The target was a bacterial protein containing a uracil-DNA glycosylase-like domain. Its site combined a largely nonpolar loop near the amino terminus with a neighbouring helix and the loop leading into it.

Target sequence: MTRKASFPPVVAADTSLMILGSLPGERSLAEARYYAHPQNRFWHLVGHAIGTELYAIPYEQRLATLLDHGIGLWDVIGSASRANSSLDAAIRDIAPNPLADLAATLPRLRAVAFNGATAARIGQPLLAGSNLALLPLPSSSPAYASMSLAEKERRWRAVGKFVGRRLPAPPQQSI

Starting 68-residue minibinder: MAELERRVRRLWRRNRARFLRERRRGRVVARIPLRDGSGEVEVRLLPREPDRVALTLPSGRIRLMRVA

Predicted starting complex, target first:
């Protein structure tokens, strides 16, 4: 049983939407990158929602692109115990992240999306009483295979209502 | 960033009693000019997290940082 910690948040003062997972998977922890597993559809799903192919660019530029659209990243769990497994069912002894305190530093924040049921279950009570839109989303994890990618794309488009346009849009396709 | 963190910790140590009194307000408690002239870092207390502060960089990026 090993204690695992989530990454620092990726946010800016103009962030309008945060997307929160539960706790990084083992591949993500090993690489110190959000959603590093090549079969995790996060980068596809969020890219589809904002009209950008995020897989086509290096990781640091993916983060910059999210921030340019007003999208921040974090997880609902600050630290927890987990045996060598990426499954949420293996998580024990949860210390949550201070979601409400971070949200209070973000004057433009309008919504928080939860990537997966575990993130929603833990995170929604921590933001209860806020005026933020709380958006539970189907997990981008390859372990959640019962929903088609097309249906996940449809559900994830809900984040598009809350993205900001404070910087120039990414290169657009004119076809 | 290591130099910024040292400056923030020094600021915290010099002002600890005042900052702990003001923690509930959640407001900017200090602005630290960066030595490279790129702007100021705003230091904000967290109402429920006395061991951490939020830093707003000139780029607009926000960092959480431990001070205790």

The binder's fourth strand formed backbone hydrogen bonds with target Val11 and Ala13, while its side chains met target residues including Pro9, Leu67 and Trp74. Binder residues between positions 44 and 52 faced target Pro98, Asp101 and Thr105. All structures and binding effects described here were computed from modelled complexes, and none was measured.

The first variant changed binder leucine 46 to methionine and alanine 54 to glutamate. Leu46, in a loop, lay against target Asp101, and Ala54, on the third strand, grazed target Thr105. By the model, the variant was far less likely to bind than the starting design. It could not be placed reliably on the target. An added carboxylate near an acidic surface may have been unfavourable, but the two substitutions could not be separated.

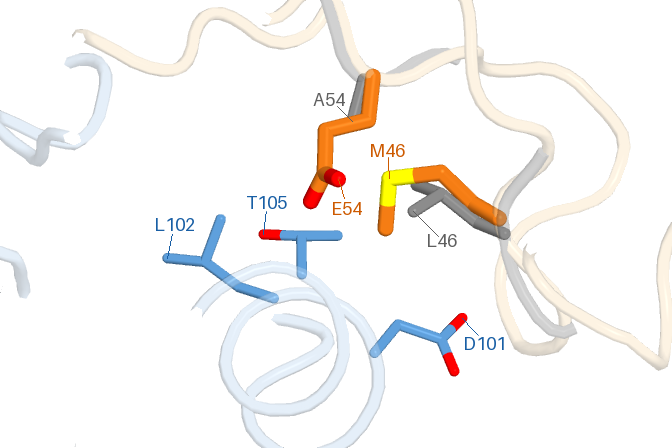
Leucine 46 to methionine and alanine 54 to glutamate, overlaid on the earlier pose, with old side chains gray, new ones orange and target Asp101, Leu102 and Thr105 blue. Each close-up shows one of several predicted models, with close polar atoms joined by dashes; the text goes by what most predictions agree on, which may be fewer bonds.

On the binder's fourth strand, isoleucine 62 was changed to valine. Ile62 shared a backbone hydrogen bond with target Val11 and rested on Val11 and Ala12. The substitution was predicted to be neutral, and the starting design remained the current lead. Valine kept those contacts and added target Leu106, while binder Pro47 and Ala54 settled against target Asp101 and Thr105, respectively. Its similar β-branched shape probably preserved the strand pairing in this background.

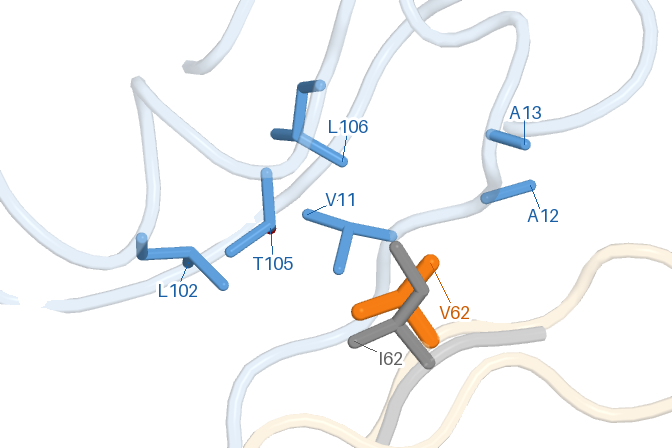
Isoleucine 62 to valine, beside target Val11, Ala12 and Leu106.

Binder leucine 46 to isoleucine was next combined with arginine 61 to isoleucine. The original residues touched target Asp101 and Leu67, respectively. The modelled interface deteriorated sharply, leaving no dependable bound arrangement. Branching close to the backbone might have disturbed the loop, or the shorter residue at position 61 might have lacked arginine's reach.

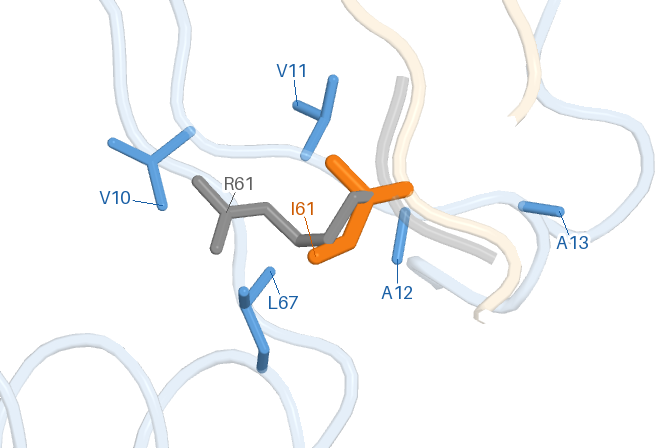
Arginine 61 to isoleucine, superimposed on the earlier pose near target Val10, Val11 and Leu67.

Another variant changed binder glutamate 49 to tyrosine. This loop residue lay on target Pro98 and made a backbone hydrogen bond to Asp101, bringing two negative charges close together. The variant was predicted to bind more weakly. Its position on the target was uncertain, suggesting that any relief of repulsion was outweighed by the cost of accommodating an aromatic ring.

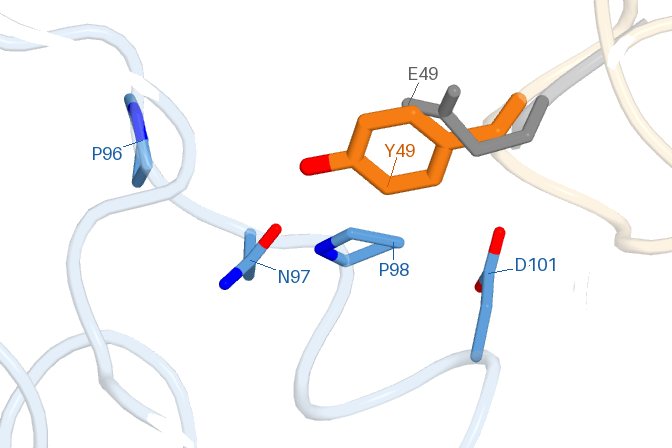
Glutamate 49 to tyrosine, near target Asn97, Pro98 and Asp101.

Proline 33 to arginine altered a position on the binder's first strand that had no persistent contact with the target. The substitution was predicted to be beneficial, and this variant became the current lead. Arg33 also made no lasting contact, so direct interactions did not explain the gain. Replacing proline restores a backbone amide hydrogen, which may have made the strand more regular.

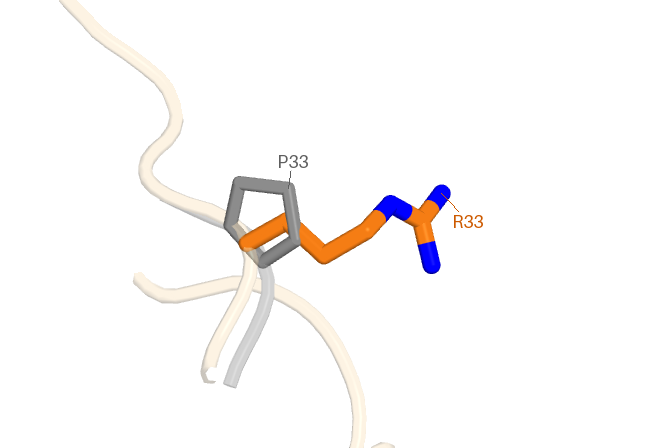
Proline 33 to arginine, with no target residue close enough to be drawn.

With Arg33 carried forward, binder glutamate 49 was changed to tryptophan. The glutamate still touched target Pro98 and made its backbone hydrogen bond to Asp101. The model rated this variant less likely to bind than the current lead. Trp49 retained both interactions and also reached target Trp74, so the contacts alone did not account for the decline. Taken with the tyrosine result, it suggested that bulky rings suited this loop poorly.

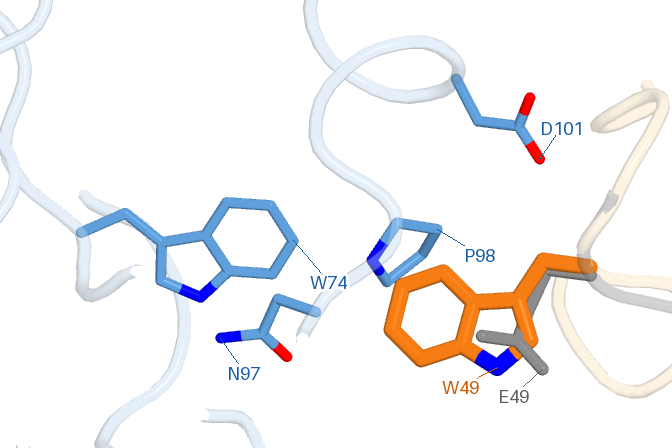
Glutamate 49 to tryptophan, with target Trp74, Pro98 and Asp101.

Binder arginine 48 to lysine was then paired with leucine 64 to alanine. Arg48 lay against target Asp101 and formed a backbone hydrogen bond with it, while Leu64, on the fourth strand, sat among target Pro9, Trp74 and Leu102. The pair was predicted to be strongly deleterious, and no credible complex emerged. Because lysine preserves the charge, the loss of leucine's hydrophobic bulk was the more plausible cause, although neither substitution was examined alone.

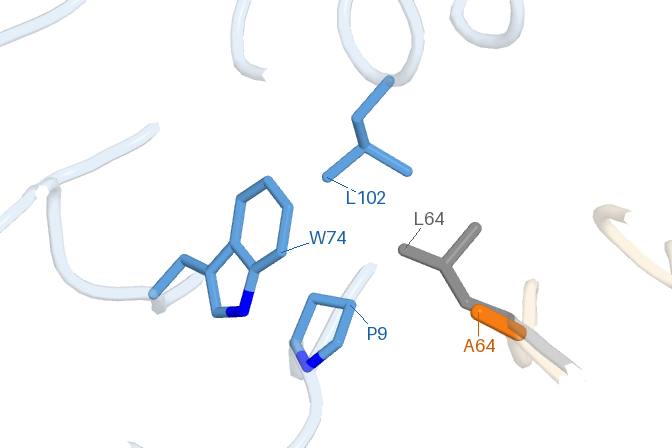
Leucine 64 to alanine, overlaid on the earlier pose beside target Pro9, Trp74 and Leu102.

The next variant changed binder leucine 46 to lysine and arginine 52 to isoleucine. Leu46 contacted target Asp101, and Arg52 extended from the third strand to target Pro98. Binding was predicted to be much weaker, with no well-defined placement of the binder. Lysine could in principle pair with the aspartate, but any such benefit was apparently outweighed by disrupted packing at one or both positions.

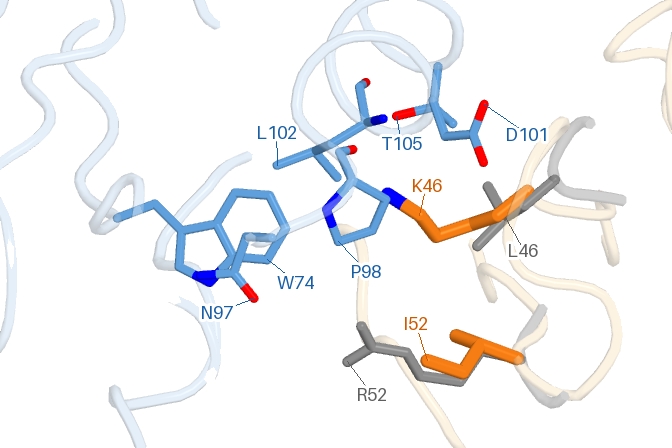
Leucine 46 to lysine and arginine 52 to isoleucine, laid over the earlier pose near target Pro98 and Asp101.

Two binder loops were then altered together, by arginine 24 to proline and arginine 48 to serine. Arg24 had no stable target contact, whereas Arg48 met target Asp101 through packing and a backbone hydrogen bond. The modelled interface improved greatly, and both substitutions joined Arg33 in the current lead. Ser48 kept the backbone bond and formed a further hydrogen bond to Asp101. Binder Arg25 gained a salt bridge to the same aspartate and a contact with target Ala104. Meanwhile, binder Glu49 lost its backbone bond to Asp101, and binder Leu64 parted from target Leu102. Proline may have stiffened its loop and oriented Arg25, while the small serine may have made room around the carboxylate, but their individual contributions remained unresolved.

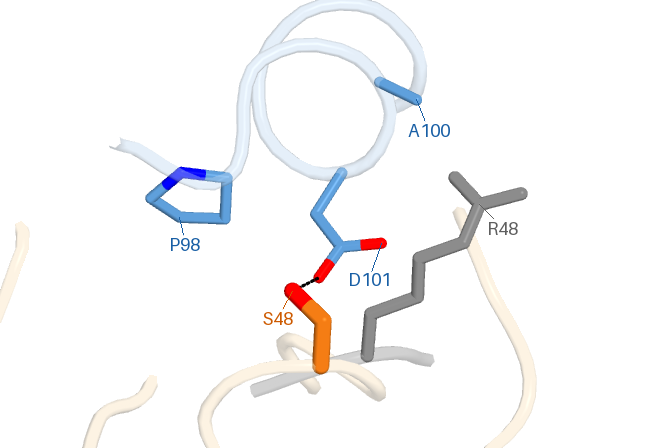
Arginine 48 to serine, beside target Pro98, Ala100 and Asp101.

In this background, binder isoleucine 62 was changed to glutamate. Besides its backbone bond to target Val11, Ile62 now packed against Val11, Ala12 and Thr105. The variant was far less likely to bind, by the model, and adopted no reliable orientation. Burying a carboxylate in this mostly nonpolar patch would probably have stripped it of water without supplying a compensating charge.

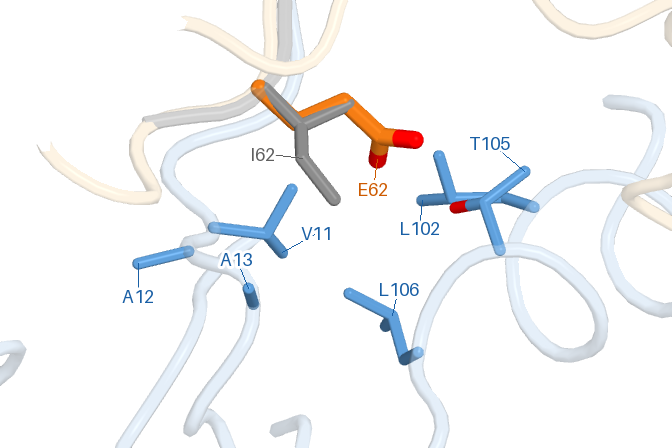
Isoleucine 62 to glutamate, superimposed on the earlier pose among target Val11, Ala12 and Thr105.

Arginine 61 to isoleucine and isoleucine 62 to phenylalanine changed adjacent residues of the binder's fourth strand. Arg61 touched target Leu67, and Ile62 lay against target Val11, Ala12 and Thr105. This combination was predicted to bind much more weakly and gave no trustworthy complex. Phenylalanine may have been too large for the space, although Ile61 had also appeared in an earlier unfavourable pair and could have contributed.

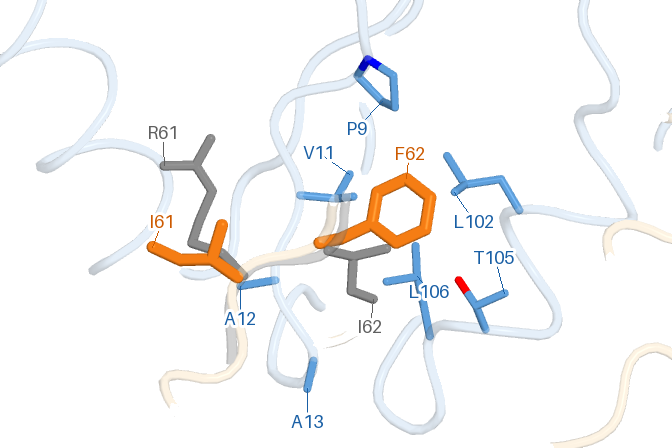
Isoleucine 62 to phenylalanine and arginine 61 to isoleucine, overlaid on the earlier pose near target Val11, Ala12 and Thr105.

Binder arginine 44 to serine was tested with proline 47 to glutamate. Arg44, on the second strand, rested on target Thr105, and the loop residue Pro47 on target Asp101. The modelled interface deteriorated markedly. Ser44 made no sustained contact, and binder Ile62 also lost Thr105. Glu47 formed a backbone hydrogen bond to Asp101 but placed its own negative charge nearby. Lost packing and repulsion were both plausible contributors.

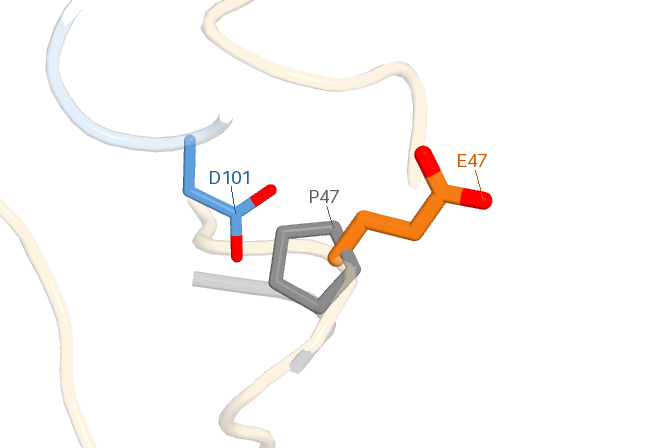
Proline 47 to glutamate, next to target Asp101.

Binder leucine 46 to phenylalanine was combined with isoleucine 62 to glutamate, replacing one residue that touched target Asp101 and another that touched target Val11, Ala12 and Thr105. Together they were predicted to be highly deleterious, and the binder could not be positioned with confidence. Glu62 alone had already produced such a result, so little could be inferred about Phe46.

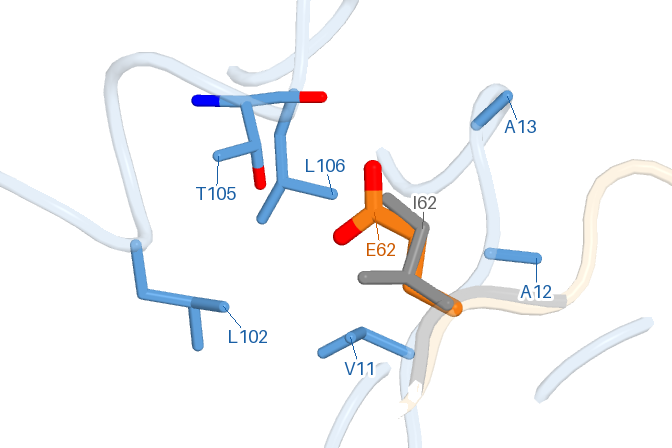
Isoleucine 62 to glutamate, laid over the earlier pose with target Val11, Ala12 and Thr105.

Binder isoleucine 62 to valine was revisited in the current lead, where the isoleucine reached target Thr105 as well as Val11 and Ala12. Here the variant was predicted to bind far more weakly. Val62 preserved the backbone pairing but exchanged target Thr105 for Leu106. Binder Arg25 lost its salt bridge to target Asp101 and its contact with Ala104, and binder Arg44 left Thr105. New contacts from binder Pro47, Glu49 and Arg52 to target Ala104, Asp101 and Pro98, respectively, did not compensate. Removing one methyl group probably shifted the binder, a change tolerated in the starting design but costly once Arg25 was engaged.

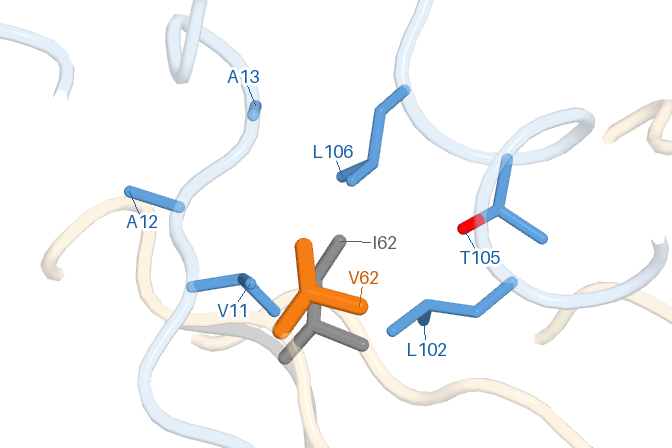
Isoleucine 62 to valine, among target Val11, Ala12, Thr105 and Leu106.

Binder arginine 44, which lay against target Thr105, was changed to leucine. By the model, this variant was much less likely to bind. Leu44 still touched the threonine, but binder Ile62 no longer did, as in the variant containing Ser44. The long arginine side chain may therefore have helped to seat Ile62, although loss of its positive charge could also have mattered.

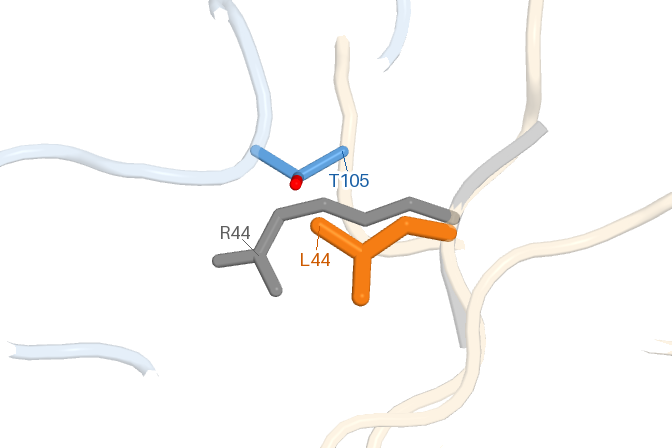
Arginine 44 to leucine, beside target Thr105.

The best design overall carried arginine 24 to proline, proline 33 to arginine and arginine 48 to serine. It was predicted to bind far more tightly than the starting design, and its interface was modelled with confidence.

Final sequence: MAELERRVRRLWRRNRARFLRERPRGRVVARIRLRDGSGEVEVRLLPSEPDRVALTLPSGRIRLMRVA

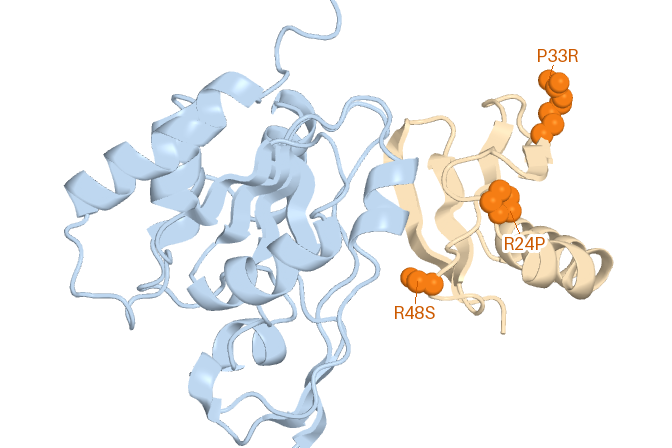
The final complex, with the target pale blue, the binder pale orange and the substituted side chains Pro24, Arg33 and Ser48 as orange spheres.

Taken together, the predictions favoured a binder that paired a strand with the target's amino-terminal loop, through backbone bonds from binder Gly60 and Ile62 to target Ala13 and Val11. Isoleucine was preferred at position 62, where it also reached target Thr105. Binder Leu64 supplied hydrophobic bulk against target Pro9 and Trp74, Arg61 a long side chain against target Leu67, and Leu46 and Pro47 packing against target Asp101, although these four positions were varied only in pairs. Around Asp101, the model favoured a small hydrogen-bonding residue at binder position 48 and a salt bridge from Arg25, preceded by proline. It also preferred arginine at binder position 44, against target Thr105, and at position 33, outside the interface.

The predictions argued against a negative charge at binder position 62, aromatic rings at position 49 and shorter side chains at position 44, and less certainly against added acidic residues near target Asp101. Even a conservative substitution at position 62 was disfavoured once the surrounding contacts had changed.